# Fitting a minibinder to a Flavobacterium DinB family protein

Our target is a Flavobacterium DinB family protein, or possibly one domain of it: MKEIDELINQLEANIEFENLTDLTISKVAVGWHIDHSLKVLNGVIAVLKNSNPEEYKKKFNLMKELIFLLGFIPRGKAKAPKAVRSFEIITKEDLLSQVATAKKSSTEIQNLNSKSFFKHPHFNDLNLKETLYFLKLHTKHHLKIIDDIKKGSK

Our starting binder has 64 residues: GLSEKEIEDIIKKEMREALKKYGEKLRKWYKNFAKGNPGIYSEADIKRIEAVEDDEDDLYALFF

Computed backbone of the complex, before any changes:
Amino acid sequence: MKEIDELINQLEANIEFENLTDLTISKVAVGWHIDHSLKVLNGVIAVLKNSNPEEYKKKFNLMKELIFLLGFIPRGKAKAPKAVRSFEIITKEDLLSQVATAKKSSTEIQNLNSKSFFKHPHFNDLNLKETLYFLKLHTKHHLKIIDDIKKGSK
Amino acid sequence: GLSEKEIEDIIKKEMREALKKYGEKLRKWYKNFAKGNPGIYSEADIKRIEAVEDDEDDLYALFF
Repeated sequence: MKEIDELINQLEANIEFENLTDLTISKVAVGWHIDHSLKVLNGVIAVLKNSNPEEYKKKFNLMKELIFLLGFIPRGKAKAPKAVRSFEIITKEDLLSQVATAKKSSTEIQNLNSKSFFKHPHFNDLNLKETLYFLKLHTKHHLKIIDDIKKGSK
Repeated sequence: GLSEKEIEDIIKKEMREALKKYGEKLRKWYKNFAKGNPGIYSEADIKRIEAVEDDEDDLYALFF
């Protein structure tokens, strides 16, 4: 909860750098990483809110356990799908609107059932606590990429 | 025990293998996730997801 709010604030603080690129780090600008992070965060919270806790199925998932133990998502290659690399305009106003939505979403999750869940295609069902940890790891993953782009621009 | 780098390498290998084996299913899942969130994902966003190639590196970048 509190940590998710801090991560949303960090994403917001980076909006001013949305056009920065460093192709050795990422094939897309900072703005893409912010937009992607906010959409995943807002979309996953929406799924949690609409889930039926009675349908949650706890299943062992080795890859989930390893990533949660590791405490960060490993980076892939410095690449993004071609479809998202072309002439896409993500405005500062769009990003700020998504930030406002994310801050509201963050306040709404505190009353959810502990078995509210997000059906992850690779990790299986993530309950409320696991989903919040996943969102933390995912957002931090992109914030680290953003930080590296910013450092490389010097 | 396993080092942080060894765990990281195992995760990267397993994720690439999963994306290679199940890439079409995972891309379809992401499209449906986006369609289920129309206030968050626009029609243009959905078209971009649909256009992603079935390449494990591109799919990794899409999911993470």

Let's tour the site. The binder's long first helix runs from a hydrophobic patch around target Leu70, Phe72 and Pro74, past target Pro121 and His122, to target Gly43. Its second helix sits by target Lys39, and its third follows a lysine-rich target loop.

All structures and outcomes here are computed rather than measured, so they may be mistaken. We compare each design with the best so far, which I'll call the reference. Mutations are always in the binder.

## 1. Position 8

Due to p.Glu8Asp, the predicted interaction is undermined. In the first helix, Glu8 rests against target Phe72 and Pro74. Aspartate keeps the charge but is a carbon shorter and loses Phe72, which suggests that reach matters here. Binder Asp55 also loses its salt bridge to target Lys79.

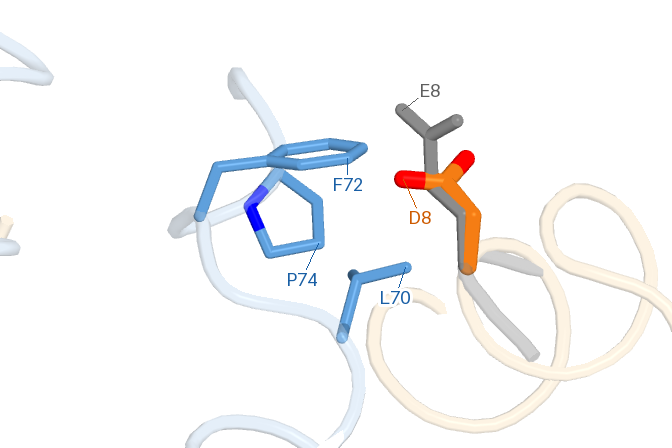
Here is p.Glu8Asp, with the old side chain gray, the new one orange, and target Leu70, Phe72 and Pro74 blue. Dashes in these pictures mark polar contacts in a single prediction; the text goes by what most predictions agree on, which may be fewer bonds.

## 2. Position 11

Carrying p.Ile11Val, the binder is predicted to bind like the reference. The smaller valine lets go of target Leu70 but stays in the hydrophobic patch. New contacts, from binder Ile7 to target Leu69 and binder Met15 to target Pro74, may compensate. We keep isoleucine.

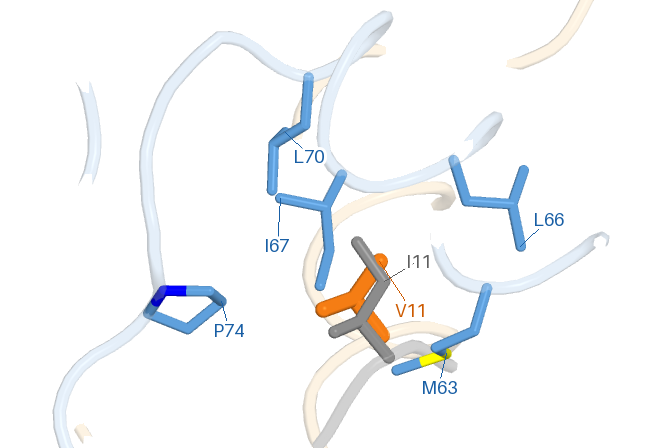
Here p.Ile11Val faces target Met63, Leu66, Ile67, Leu70 and Pro74.

## 3. Positions 12, 24, 35 and 52

If I had to sum up the prediction for p.Lys12Asp/p.Glu24Pro/p.Lys35Arg/p.Val52Glu in a word, it'd be neutral. Position 12 shifts from target Pro74 to Gly76, and loop position 52 leaves target Pro81. Positions 24 and 35 have no lasting partner before or after, perhaps why they tolerate change. None of these mutations is kept.

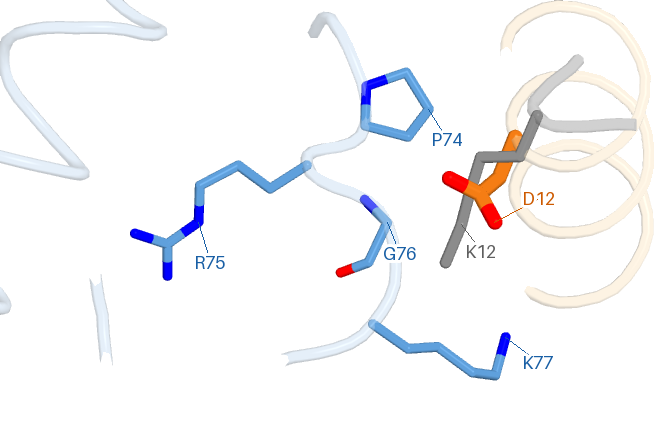
This is p.Lys12Asp beside target Pro74 through Lys77.

## 4. Position 48

Due to p.Arg48Pro, the modelled interaction is severely undermined. In the second helix, Arg48 forms a salt bridge with target Glu88; with proline, the binder cannot be placed reliably. Proline removes the charge and tends to disrupt helices, and either could be responsible.

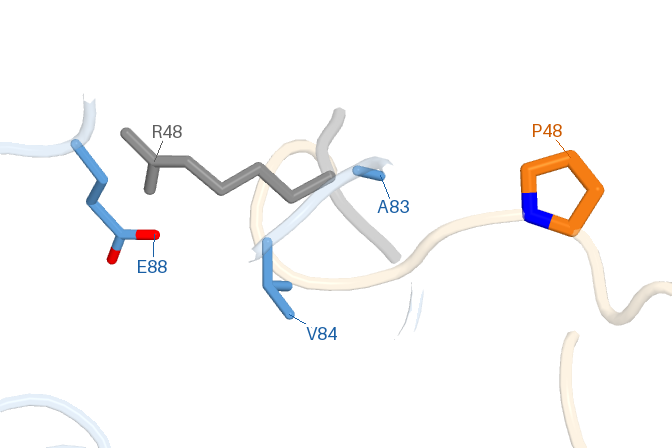
Laid onto the reference pose, p.Arg48Pro appears with target Ala83, Val84 and Glu88.

## 5. Positions 26, 29, 41 and 60

Carrying p.Leu26Ile/p.Trp29Phe/p.Tyr41Ala/p.Tyr60Ile, the binder is expected to bind far worse than the reference. Originally, binder Leu26 and Trp29 share target Pro121, binder Tyr41 leans on target Lys39, and binder Tyr60 hydrogen-bonds to the backbone of target Pro74. Now no convincing complex emerges. Shrinking several aromatics plausibly costs too much packing, but we can't single one out.

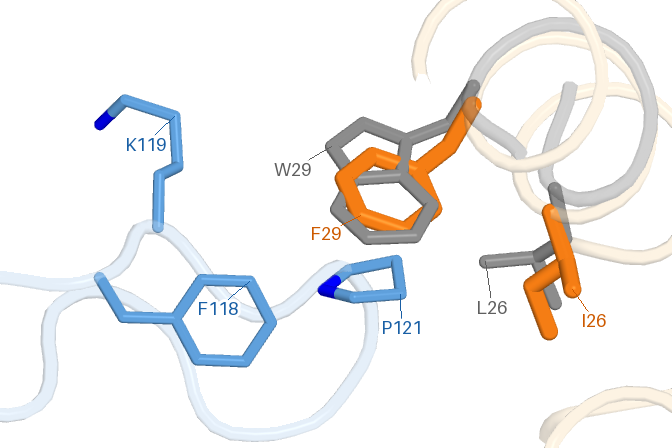
We see p.Trp29Phe and p.Leu26Ile with target Phe118, Lys119 and Pro121.

## 6. Position 37

In a word, the predicted effect of p.Asn37His is neutral. In the loop after the first helix, Asn37 sits against target Gly43. Histidine only grazes target Gly43, Ala46 and Val47, so its ring apparently finds no snug fit. The reference stands.

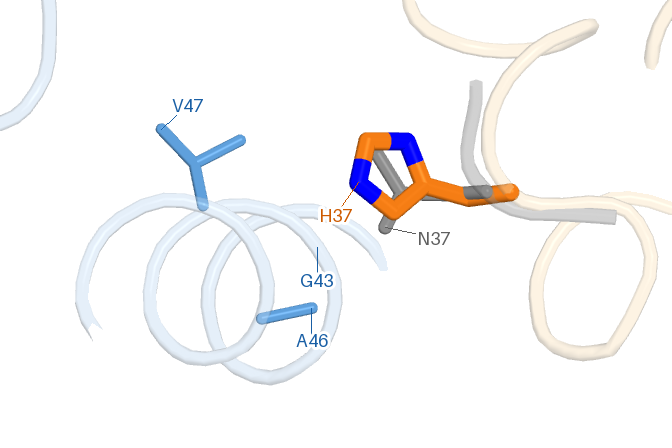
Here is p.Asn37His near target Gly43, Ala46 and Val47.

## 7. Position 30

With p.Tyr30Val, the computed interaction is essentially undisturbed. Tyr30, in the first helix, only brushes target His36 and Val40, and valine has no regular partner. There was probably little to lose, and we keep tyrosine.

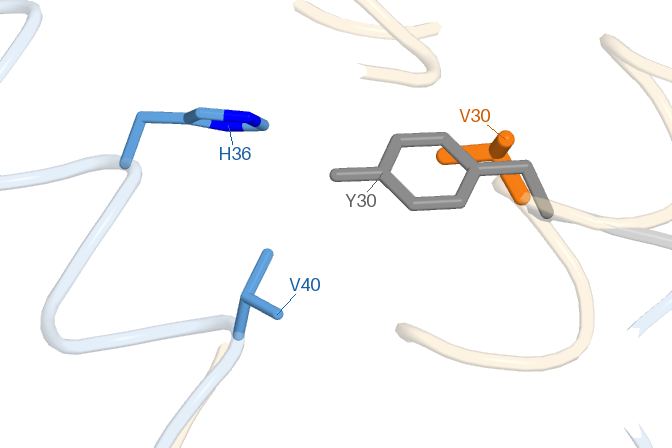
This is p.Tyr30Val with target His36 and Val40.

## 8. Positions 30, 40, 48 and 60

Carrying p.Tyr30Pro/p.Ile40Leu/p.Arg48Glu/p.Tyr60Gln, the binder is predicted to bind far worse than the reference. Its placement is too uncertain to read new contacts. I see several suspects: a proline inside the first helix, a negative charge where binder Arg48 paired with target Glu88, and the loss of the ring lying along target Arg75 and Gly76.

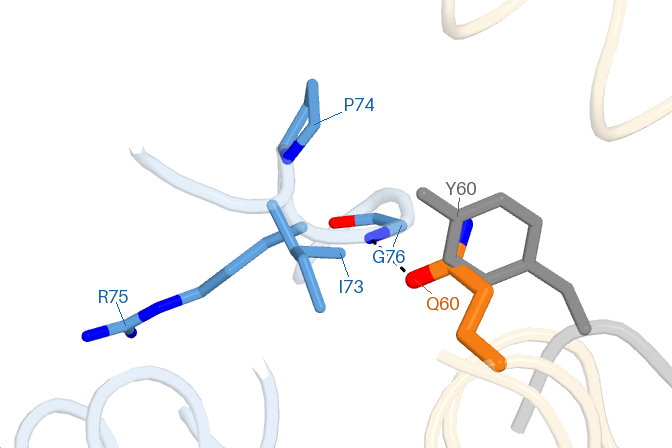
We see p.Tyr60Gln with target Ile73 through Gly76.

## 9. Positions 12, 40, 48 and 55

If I had to sum up the prediction for p.Lys12Tyr/p.Ile40Tyr/p.Arg48Ile/p.Asp55Glu, it'd be much worse. Tyr12 adds target Gly76, Tyr40 trades target Lys39 for Gly43 and Thr101, and Ile48 finds target Ala83, Val84 and Phe87. But positions 48 and 55 lose their salt bridges to target Glu88 and Lys79. New packing, it seems, need not repay what it displaces.

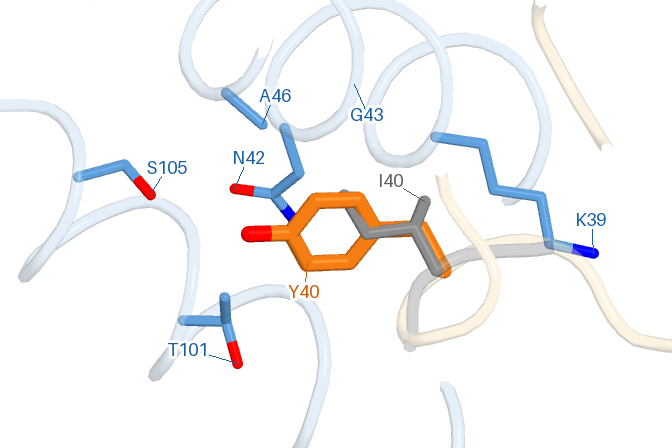
Here p.Ile40Tyr appears with target Lys39, Asn42, Gly43 and Thr101.

## 10. Position 19

Due to p.Leu19Phe, the predicted interaction is reinforced. Midway along the first helix, Leu19 has no persistent contact, whereas phenylalanine reaches target His122. Binder Leu26 now meets that histidine too. The larger, flat side chain probably fills space that leucine leaves open. This design becomes the reference.

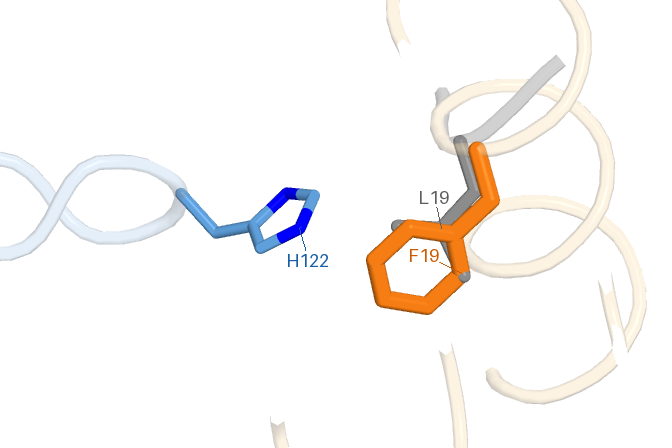
This is p.Leu19Phe beside target His122.

## 11. Positions 8, 29, 44 and 64

Carrying p.Glu8Trp/p.Trp29Phe/p.Ala44Phe/p.Phe64Leu, the binder is expected to bind far worse than the reference. No dependable arrangement is found. Bulk arrives at position 8, by target Phe72, and at 44, by target Glu88. Meanwhile we shrink binder Trp29, over target Phe118, and binder Phe64, against target Ile73 and Phe123. Crowding and lost packing could both contribute.

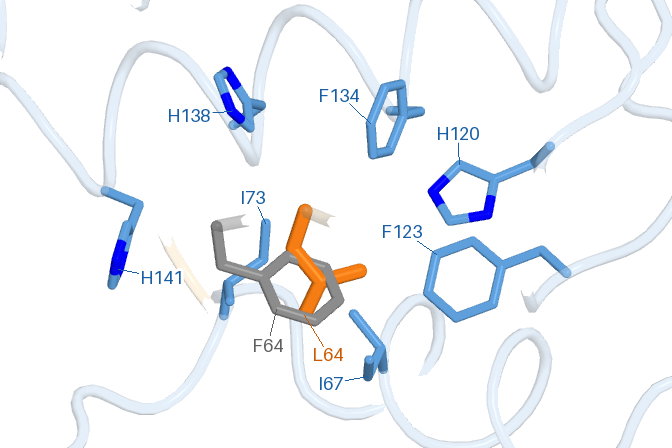
We see p.Phe64Leu among target Ile73, Phe123, Phe134, His138 and His141.

## 12. Position 12

My one word for the predicted effect of p.Lys12Leu is better. Both side chains reach from the first helix to target Pro74, but uncharged leucine may suit that nonpolar ring more. Farther away, target Lys82 gains a salt bridge from binder Asp55 and a hydrogen bond to its backbone from binder Asp58, so the benefit need not be local. Leu12 joins Phe19 in the reference.

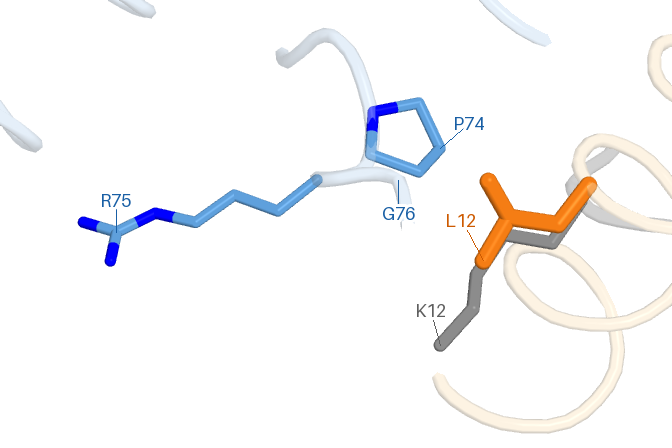
Here is p.Lys12Leu with target Pro74, Arg75 and Gly76.

## 13. Positions 4, 12, 16 and 45

Due to p.Glu4Arg/p.Leu12Asp/p.Arg16Glu/p.Asp45Glu, the modelled interaction is badly undermined. Arg4 loses target Leu70, and Asp12 only skims target Pro74. Glu45 keeps the bridge to target Lys39 but now lies near target Glu88 as well as Asp35, both negative. Glu16 removes a like-charge pairing with target Lys77, apparently to little avail. Design 3 tolerated Asp12, so I wouldn't blame it alone.

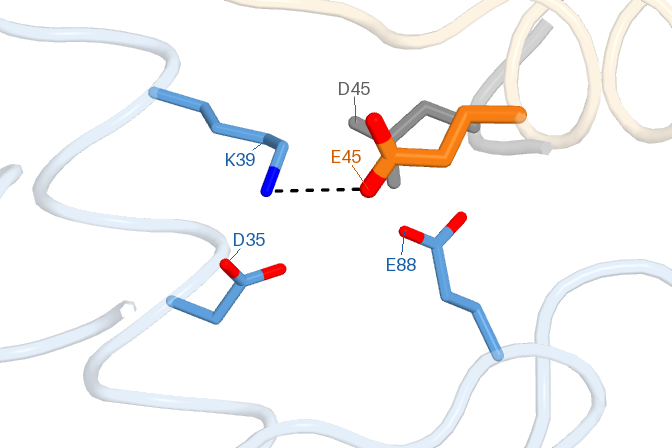
This is p.Asp45Glu among target Asp35, Lys39 and Glu88.

## 14. Positions 7, 26, 28 and 37

Carrying p.Ile7Met/p.Leu26Tyr/p.Lys28Glu/p.Asn37Leu, the binder is predicted to bind better than the reference. Tyr26 preserves the packing against target Pro121 and His122 and adds a hydrogen bond to that histidine, although binder Phe19 loses touch with it. Met7 exchanges target Leu66 for Leu69, Leu37 stays on target Gly43, and position 28 remains off the interface. The hydrogen bond is an appealing explanation, but nothing isolates it. All four mutations enter the reference.

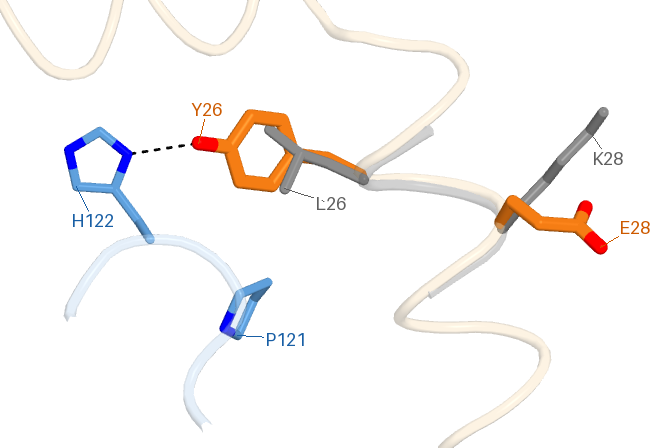
We see p.Leu26Tyr and p.Lys28Glu with target Pro121 and His122.

## 15. Positions 15, 26, 30 and 61

Summed up in a word, the prediction for p.Met15Phe/p.Tyr26Val/p.Tyr30Phe/p.Ala61Glu is worse. Val26 gives up both the packing and the hydrogen bond we just saw. In the third helix, little Ala61 nestles against target Ala78 through Pro81, a fit that glutamate loses. Phe15 trades target Met63 for Ile67 and Phe123, while position 30 stays marginal. I suspect the losses at 26 and 61.

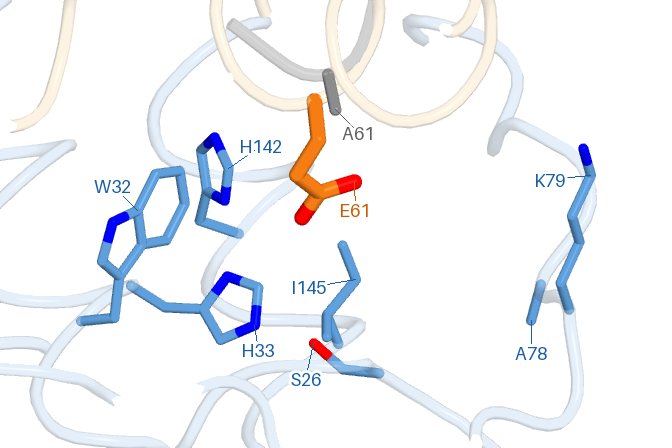
Here p.Ala61Glu appears with target Ser26, Trp32, Ala78 and Lys79.

## 16. Positions 11, 40, 45 and 62

Due to p.Ile11Tyr/p.Ile40Glu/p.Asp45Gly/p.Leu62Ile, the computed interaction is greatly undermined. Tyr11 swaps target Leu66 for Phe123, and Ile62 stays on target Pro81. Glu40 abandons target Lys39, Asn42 and Gly43 and lands near the like charge of target Asp94, while Gly45 cannot form a salt bridge. The disruption around target Lys39 looks a likely contributor.

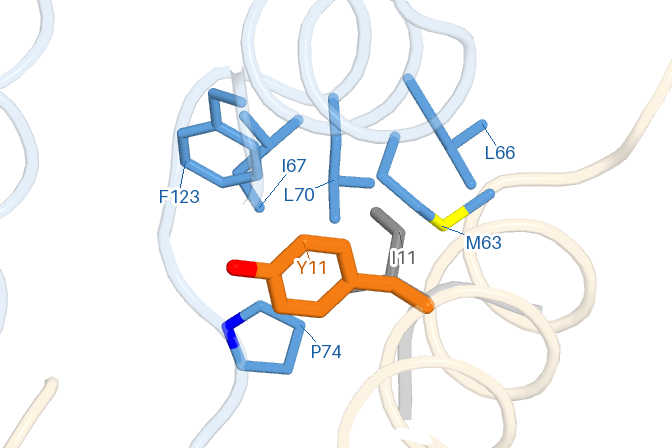
This is p.Ile11Tyr among target Leu66, Ile67, Pro74 and Phe123.

## 17. Position 45

Carrying p.Asp45Asn, the binder is expected to bind worse than the reference. This is a clean comparison in the second helix: similar size, no charge. The salt bridge to target Lys39 fades to a glancing touch, and binder Asp58 loses its hold on target Lys82. The attraction to Lys39 seems to outweigh any repulsion from nearby target Asp35.

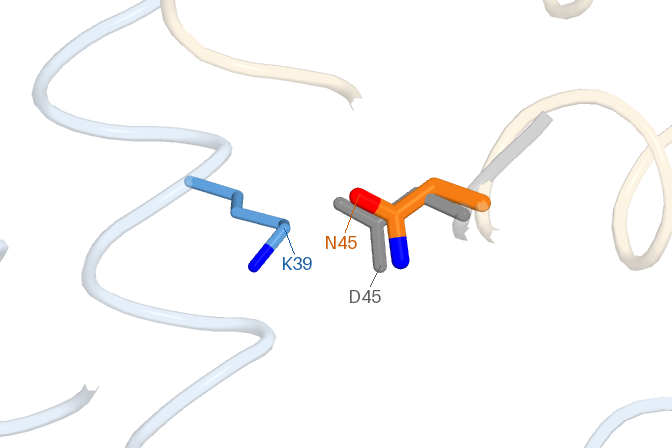
Here is p.Asp45Asn beside target Lys39.

## 18. Positions 7, 29, 48 and 62

If I had to sum up the prediction for p.Met7Phe/p.Trp29Pro/p.Arg48Val/p.Leu62Ser, it'd be far worse. In the reference, these positions meet target Leu70, Pro121, Phe87 and Pro81, respectively; afterwards we have no trustworthy complex to inspect. Replacing a helical tryptophan with proline is an obvious risk, but all three helices change together.

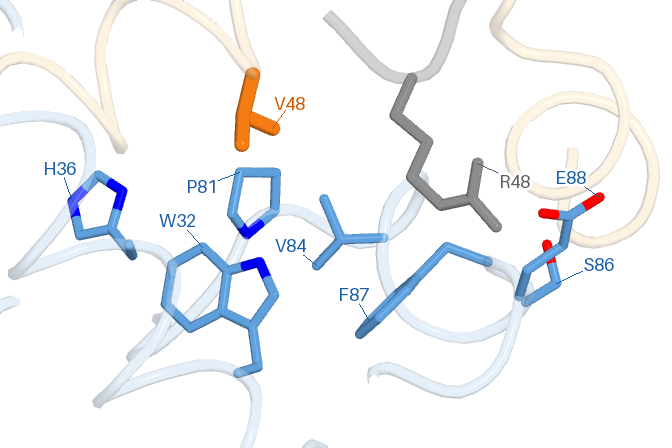
Overlaid on the reference pose, p.Arg48Val appears with target Val84, Phe87 and Glu88.

## 19. Positions 12, 37, 41 and 52

Due to p.Leu12Ile/p.Leu37Gln/p.Tyr41Gln/p.Val52Ile, the predicted interaction is sharply undermined. Positions 12, 37 and 41 keep their partners, target Pro74, Gly43 and Lys39. Ile52 leaves target Pro81, and binder Asp58 loses its bridge to target Lys82. Binder Arg48 moves from target Phe87 to bridge with target Glu88, near the like charge of target Lys39. These contacts don't fully explain so large a drop.

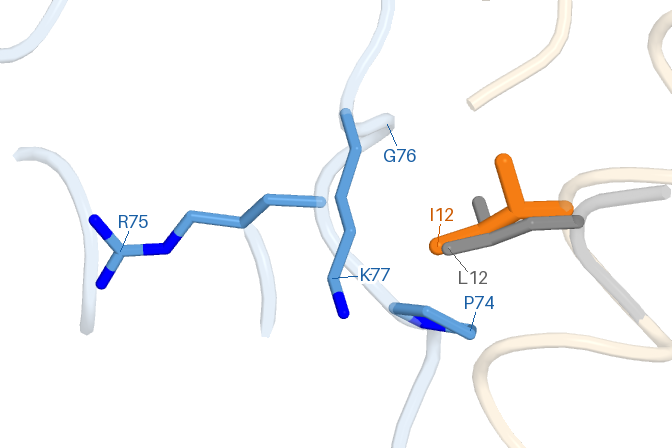
We see p.Leu12Ile with target Pro74 through Lys77.

## What this target wants

The best overall is design 14, predicted to bind far better than the start. It carries p.Ile7Met/p.Lys12Leu/p.Leu19Phe/p.Leu26Tyr/p.Lys28Glu/p.Asn37Leu, and its interface is modelled with confidence.

Here is its sequence: GLSEKEMEDIILKEMREAFKKYGEKYREWYKNFAKGLPGIYSEADIKRIEAVEDDEDDLYALFF

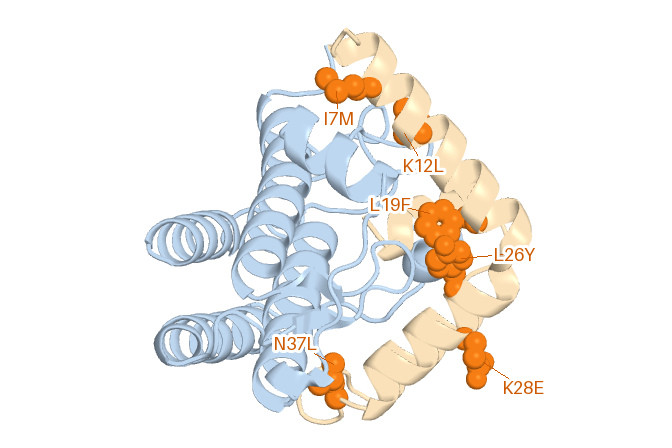
The whole final complex shows the target in pale blue, the binder in pale orange, and side chains changed from the start as orange spheres.

So what should you take home? Along the first helix, the predictions favor covering the target's patch from Leu66 to Pro74 with glutamate rather than aspartate at 8, isoleucine or valine at 11, and leucine at 12. Near target Pro121 and His122, they favor aromatics at binder positions 19, 26 and 29. Only Phe19 is tested alone, and its direct contact is absent from the final model.

In the second helix, they favor aspartate at 45, facing target Lys39, and arginine at 48, though its replacements are all either proline or accompanied by other mutations. Grouped mutations also suggest keeping binder Ile40 and Tyr41 by target Lys39, and binder Tyr60, a small Ala61 and Phe64 along the target loop from Ile73 to Pro81. Binder Asp58, never varied, holds target Lys82.

Finally, the predictions argue against helical prolines at contact positions, trimming several interface aromatics together, and placing new acidic groups beside target Glu88 or Asp94.